Changing a minibinder against a LytR/AlgR family response regulator

The binder covers a surface of its target, a LytR/AlgR family response regulator, where a strand runs through a proline-containing loop into a helix, with other helices alongside. Every structure and binding effect described here comes from computation, and none from experiment.

Target sequence, possibly one domain of the protein: MIRIGIVEDDAASARLLVEHLRRYEREHDEDFAVSLFEDGSTVVAGYRPDYDILLLDIQMAEMDGFTAAEKIREVDSDVIIVFITNMAQYAIRGYEVDALSYVLKPVPYFAFSQEIKRSLQRIRRRSADYLMLSVDGALVRVDTAQIVYIESVKHRLVVHTTDGPHSTVGALKAMEAQLEGKSFFRSNSCYLVNLRHVTGVKQSTCQMVGGHDLTISRPRKRAFLDALTDYVGGRGA

Starting binder, 69 residues: SELEKVREVVRYAIEAFRGDLDADETYDRIEARYGAGYAPLFRQYLRMLADATAAEREEFREEFREIYR

Predicted structure:
Amino acid sequence: MIRIGIVEDDAASARLLVEHLRRYEREHDEDFAVSLFEDGSTVVAGYRPDYDILLLDIQMAEMDGFTAAEKIREVDSDVIIVFITNMAQYAIRGYEVDALSYVLKPVPYFAFSQEIKRSLQRIRRRSADYLMLSVDGALVRVDTAQIVYIESVKHRLVVHTTDGPHSTVGALKAMEAQLEGKSFFRSNSCYLVNLRHVTGVKQSTCQMVGGHDLTISRPRKRAFLDALTDYVGGRGA
Amino acid sequence: SELEKVREVVRYAIEAFRGDLDADETYDRIEARYGAGYAPLFRQYLRMLADATAAEREEFREEFREIYR
């Protein structure tokens, strides 16, 4: 079940979006849980990351959609935001809040359905990208997008995430194989880095989100730079 | 009007998808004529048309006439 929030102050516009979602459910055998909000202020109040997709109008009376998106991004970096707007010039600002896309009113089903399909593909690709780790006898599910790098320390792996480290028993070579095709690169014998989280490269060091500098082994440096260049050039694949 | 601009930009995307217009050249013309916000709209519709099935494009043809007549 995909959780969708609609943030729209015009009742007729909200009804149209609901009708489009119900049509999409029927045509594509989907199951949506739809929540309606009449303003940016109401979705932001007590917001929790309970939604997979937010369809967000930009012009609203109390709080506009950009302000709402900014506040939501403070606590939810994962939710897909699609703006629904009367005004094409606001579309450029979507990059400021990491919005997936926008749809211009009047909202044809064609444009709506294509953006819903793209959103679902991103959600499903992302939910297929997890690791299950054994951490102190407990099973921990880790989103691979949140992994910054994995470090081999003695007999253990330390999985460094944006929410902190997890220590597990395992071999870095096995982890590398498990993460094949997910934009991880073995930068040396003791590091497996997520190319998504590389912020820079200086001489023989890759710089990671969170301010960590990780040594790149000499024989791997050229291949690392090639992989990073390919990742940056192909971002959005 | 905003609706008229949207209609024209979507029409350009349909023409570019068919190969009647060069996509990069058309992007630049839209940006110059209508502003920076409308050029991304053109590219969005071009992508959506390319990703759609033939049946979806046919249904959009009918929908486009109804919305923007």

The target's strand carries S101, Y102 and L104, and its loop carries P106 and P108. The following helix presents Y109, F110 and A111, then the polar Q114, E115, K117 and R118. The binder meets this surface mainly with helices 3 and 4. Each design makes one change to the baseline, the best binder so far, which is initially the starting sequence.

The first design makes G37N in binder helix 3, and the predicted effect is neutral. Glycine only grazes target A88, Q89, I92 and Y102, whereas asparagine packs against A88 and Q89. There is room for a side chain here, but filling it brings no evident gain, and glycine stays.

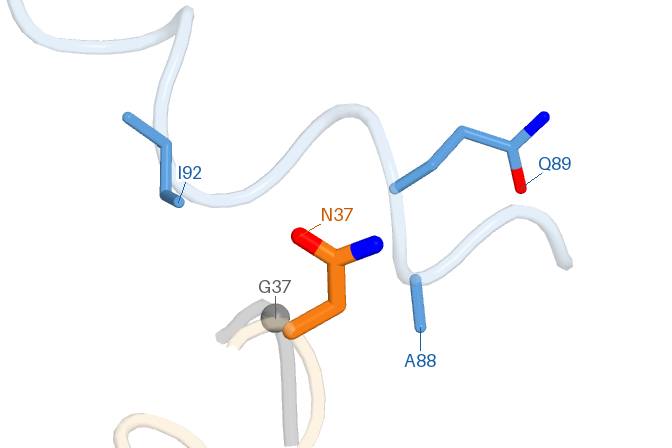
G37N near target A88, Q89 and I92, with the old residue in gray, the new side chain in orange and the target's residues in blue. Each close-up shows one of several predicted models, with close polar atoms joined by dashes; the discussion ignores those that don't recur across predictions.

D51H, also in helix 3, is expected to hurt and is not kept. Aspartate and histidine both make only glancing contact with target Q114 and K117, so the contacts do not explain the loss. Removing a negative charge near that lysine could matter, as could an effect on the binder's own fold.

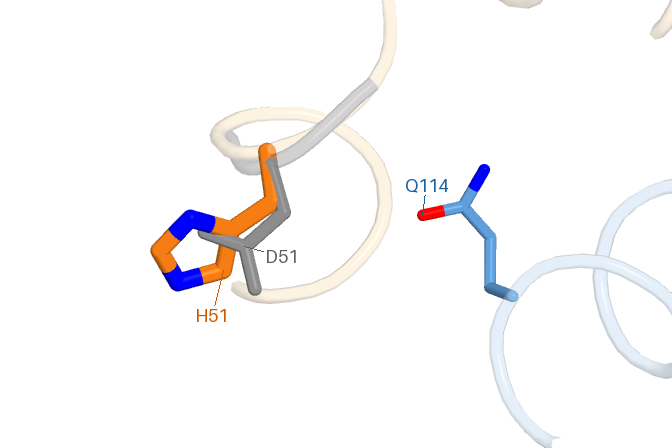
D51H beside target Q114.

With A36M in helix 3, the predicted stability of the complex is about the same. Alanine hardly reaches target I92, while the longer methionine rests against it, and binder Y45 picks up contact with target F110. The added hydrophobic contact brings no clear benefit, so the baseline stands.

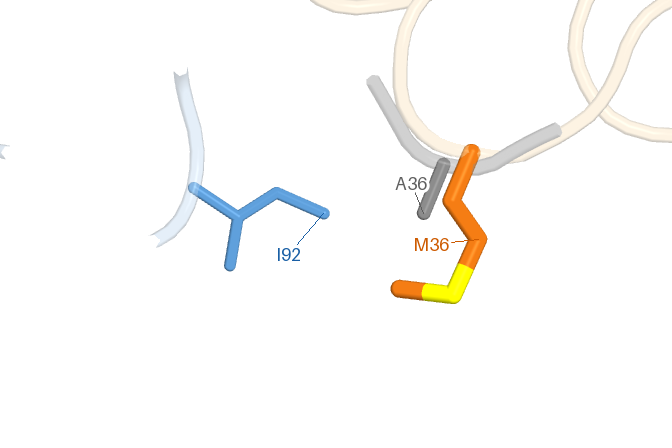
A36M beside target I92.

F60L, in helix 4, is predicted to destabilize the complex greatly and is dropped. Phenylalanine packs against target F110, but with leucine the binder cannot be placed reliably, leaving no new contacts to examine. Leucine is hydrophobic too, which suggests that the size or flat shape of the ring matters.

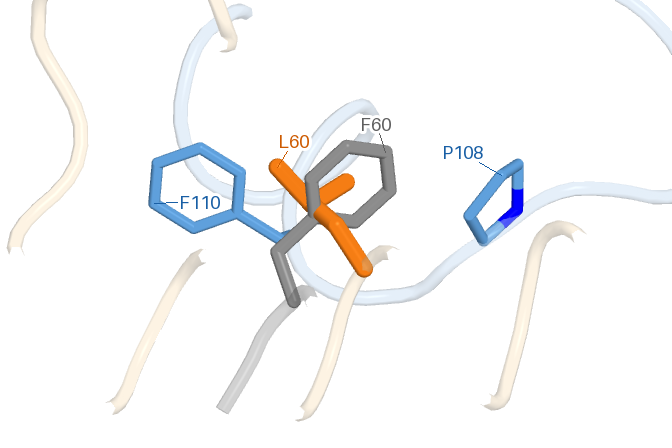
F60L with target P108 and F110.

In helix 1, E2K is expected neither to help nor to hurt. Glutamate has no consistent partner on the target, whereas lysine lies against target N86 and hydrogen bonds to its backbone. An exposed bond like this competes with water, which may be why it adds so little. The change is left behind.

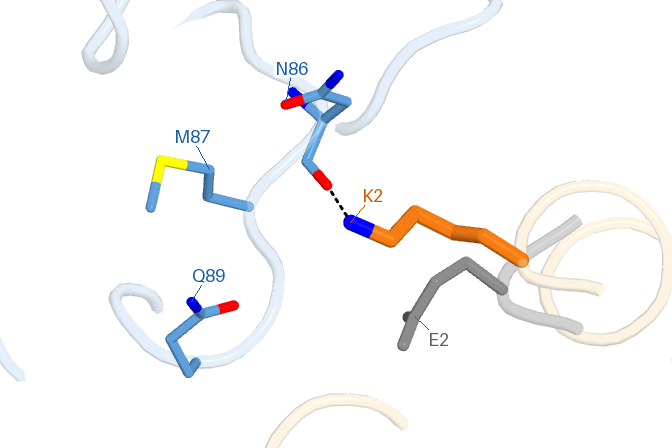
E2K near target N86, M87 and Q89.

For Q44N in helix 3, the predicted effect is positive. Glutamine hydrogen bonds to target S101, E115 and the backbone of Y102. Asparagine, one methylene shorter, only brushes S101 and Y102, while binder P40 gains packing against target A91 and Y102. The shorter side chain may let this part of the helix settle more comfortably against the target, outweighing the lost bonds. This design becomes the baseline.

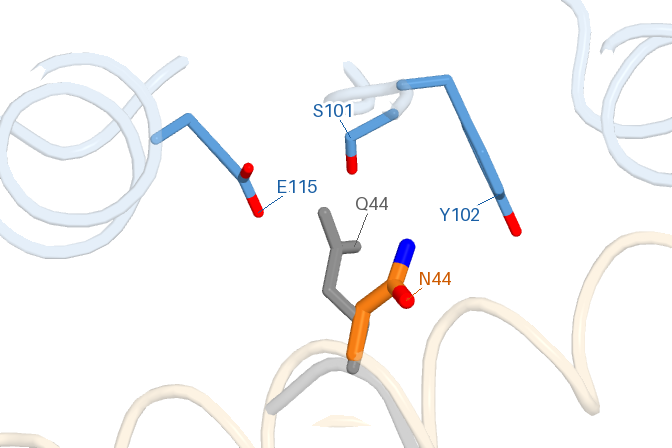
Q44N with target S101, Y102 and E115.

M48D, further along helix 3, is predicted to destabilize the complex. Methionine lies across target F110, A111 and Q114. Aspartate still touches F110 and Q114 and forms a salt bridge with R118, but it loses A111 and sits near the like charge of E115. Elsewhere, binder Y45 gains contact with target P108, and binder P40 loses target A91. The salt bridge probably cannot repay the repulsion and the cost of putting a charge against a nonpolar patch. Methionine stays.

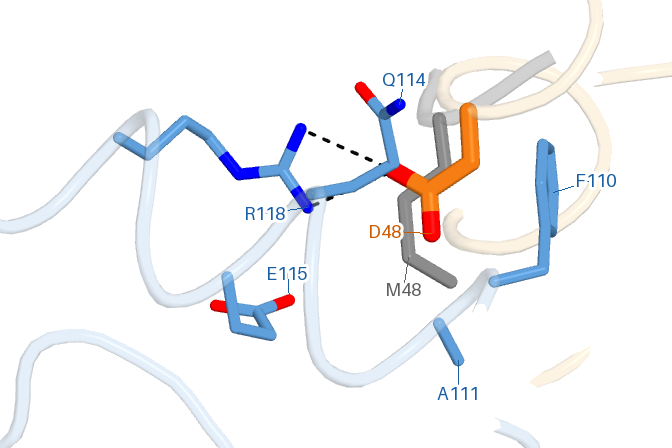
M48D among target F110, A111, Q114, E115 and R118.

F60L is now made on the baseline carrying N44, and its predicted effect is strongly negative. Here the phenylalanine contacts target P108 as well as F110, and the leucine version again yields no trustworthy arrangement of the complex. The ring plausibly spans these two residues in a way that leucine cannot, and it is retained.

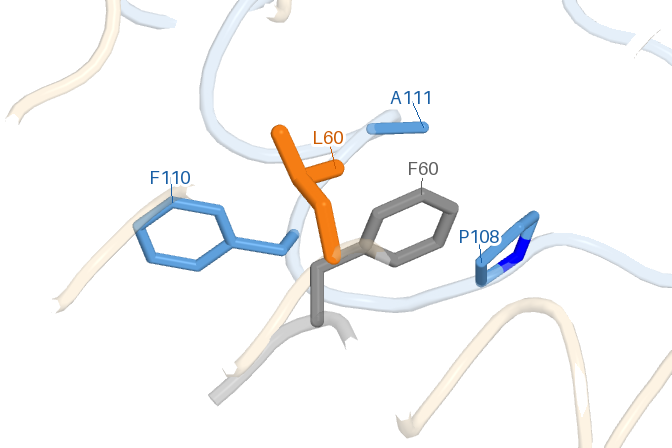
F60L near target P108, F110 and A111.

E63L, in helix 4, is expected to hurt badly and is discarded. Glutamate packs against target P108 and Y109 and hydrogen bonds to the backbone of Y109 and F110. With leucine, the binder's position is uncertain. Backbone NH groups at the start of a helix lack partners within that helix, and a carboxylate suits them well. Leucine cannot accept their hydrogen bonds, a likely reason for the loss.

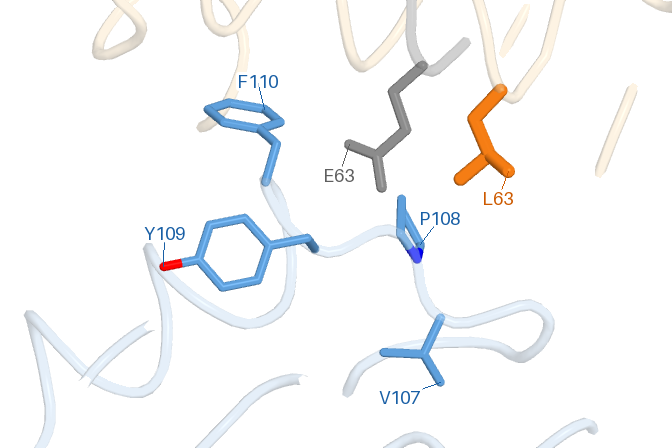
E63L with target V107, P108, Y109 and F110.

The design with Y45F in helix 3 has a negative predicted effect, so tyrosine remains. Both rings pack against target F110 and A111, and the contacts offer no explanation. The only chemical difference is the hydroxyl, which might interact with water or support the binder's own structure.

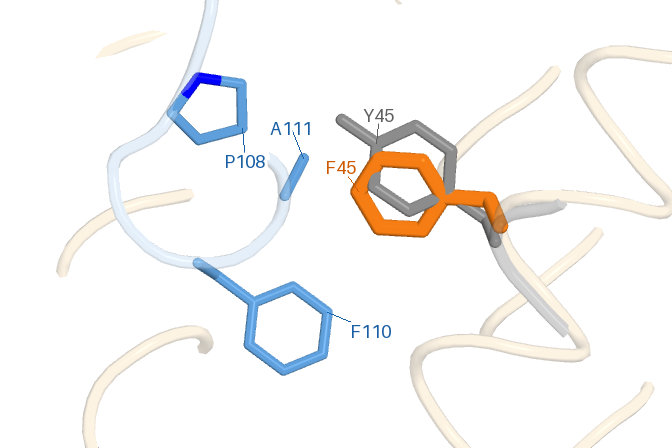
Y45F near target P108, F110 and A111.

I67Y, near the end of helix 4, is predicted to destabilize the complex and is set aside. Isoleucine sits against target P106 and P108. Tyrosine keeps both, adds packing against V107 and hydrogen bonds to its backbone, but binder F60 loses contact with target P108. The bulkier ring may gain its local contacts at the expense of the fit further along the helix.

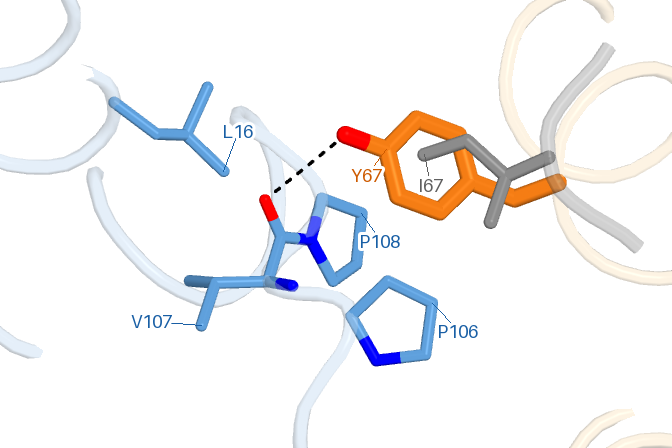
I67Y with target L16, P106, V107 and P108.

The predicted effect of D51A in helix 3 is strongly negative, and the change is not kept. Aspartate scarcely touches target Q114 and K117, yet with alanine no dependable model of the complex emerges. As with histidine, direct contacts do not account for this. Both replacements remove the carboxylate, so its charge or a structural role near the end of the helix may be important.

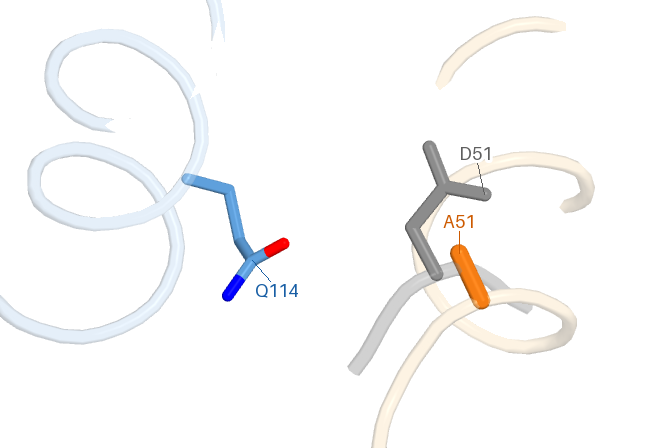
D51A beside target Q114.

A52P, in the loop between helices 3 and 4, is expected to hurt severely. Alanine nestles against target F110, while the proline version has no reliable placement. Proline restricts the backbone and lacks an amide hydrogen, so it may distort the connection between the two helices. Alanine stays.

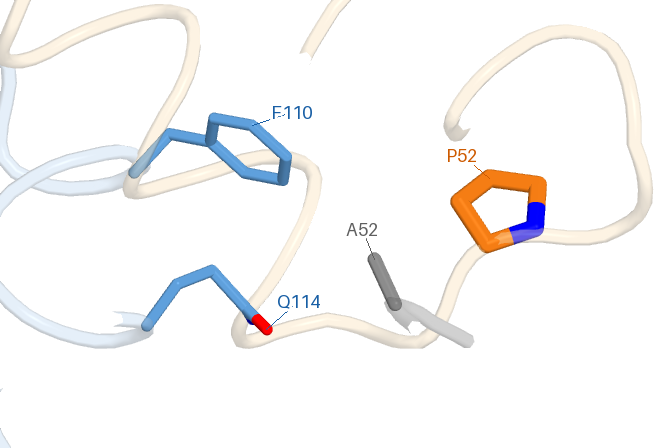
A52P, laid over the baseline's pose, with target F110 and Q114.

L41A, in helix 3, is predicted to stabilize the complex. Leucine and alanine both pack against target L104 and make a backbone hydrogen bond with target Y102, so the partners alone do not explain the gain. A backbone bond needs a close approach, which a small side chain may make easier. This design becomes the baseline, carrying both N44 and A41.

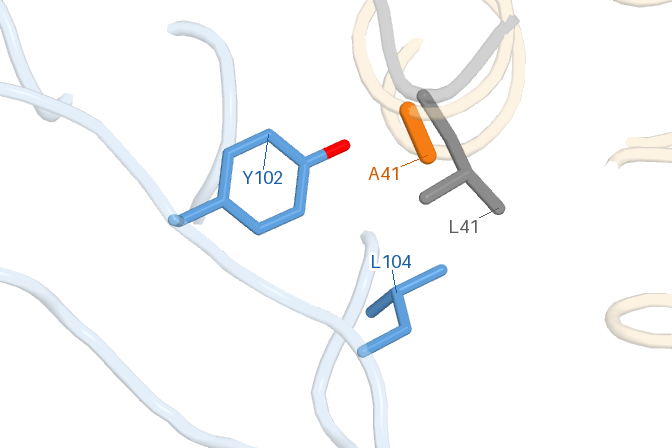
L41A with target Y102 and L104.

Next door in helix 3, P40L has essentially no predicted effect. Leucine packs against target A91 and Y102 just as proline does. Binder N44, which in this baseline hydrogen bonds to target S101, loses that bond. The position seems to accept either nonpolar residue, and proline is retained.

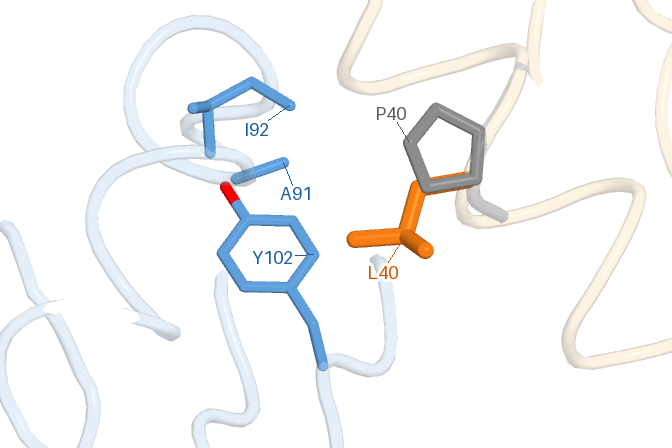
P40L near target A91, I92 and Y102.

On the baseline with N44 and A41, F60L in helix 4 is expected to hurt and is not kept. This time the complex can be modelled with leucine, which touches target F110 but loses the contact that phenylalanine makes with P108. The penalty is milder than before, but its direction is the same in every background, consistent with a need for the broader aromatic side chain.

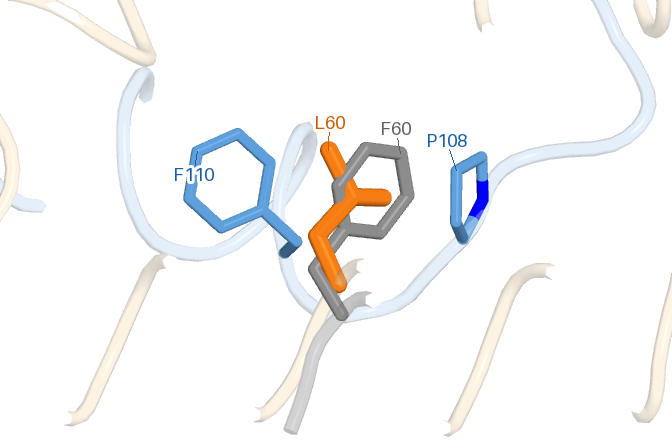
F60L beside target P108 and F110.

The best design overall carries Q44N and L41A. It is predicted to form a much more stable complex than the starting binder, and its interface is modelled with confidence.

Final binder: SELEKVREVVRYAIEAFRGDLDADETYDRIEARYGAGYAPAFRNYLRMLADATAAEREEFREEFREIYR

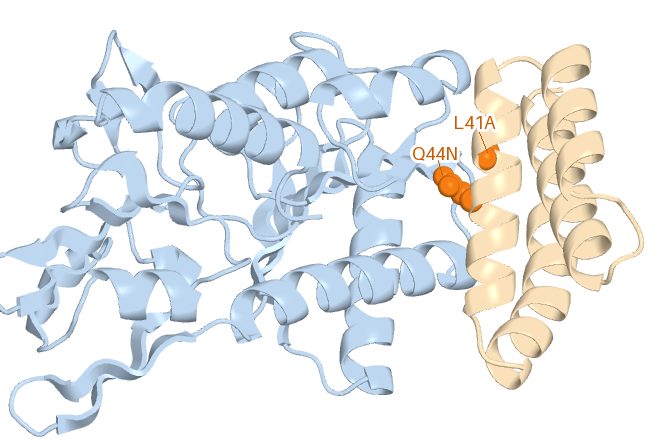
The final complex, with the target in pale blue, the binder in pale orange and the side chains changed from the start as orange spheres.

Along the target's strand, the predictions favor compact binder residues: alanine over leucine at 41 and asparagine over glutamine at 44. In the final model, binder G37 and A41 make backbone hydrogen bonds with target Y102, and N44 bonds to target S101 and the Y102 backbone. Extra bulk at binder positions 36, 37 or 40, or lysine at 2, offers no predicted advantage.

Around target P106, P108, F110 and A111, the predictions favor well-fitted hydrophobic side chains: tyrosine at 45, methionine at 48, phenylalanine at 60 and isoleucine at 67, with alanine at 52 in the binder's loop. Beside them, position 63 appears to need a hydrogen bond acceptor such as glutamate for the backbone of target Y109 and F110. Binder R47, E56 and E59 form salt bridges with target E115, K117 and R23 respectively, though their contributions are untested.

The predictions argue against a negative charge at 48, proline at 52, leucine at 60 or 63 and a bulky ring at 67. They also favor keeping the hydroxyl of binder Y45 and the carboxylate of binder D51, even though neither has an obvious bonding partner on the target.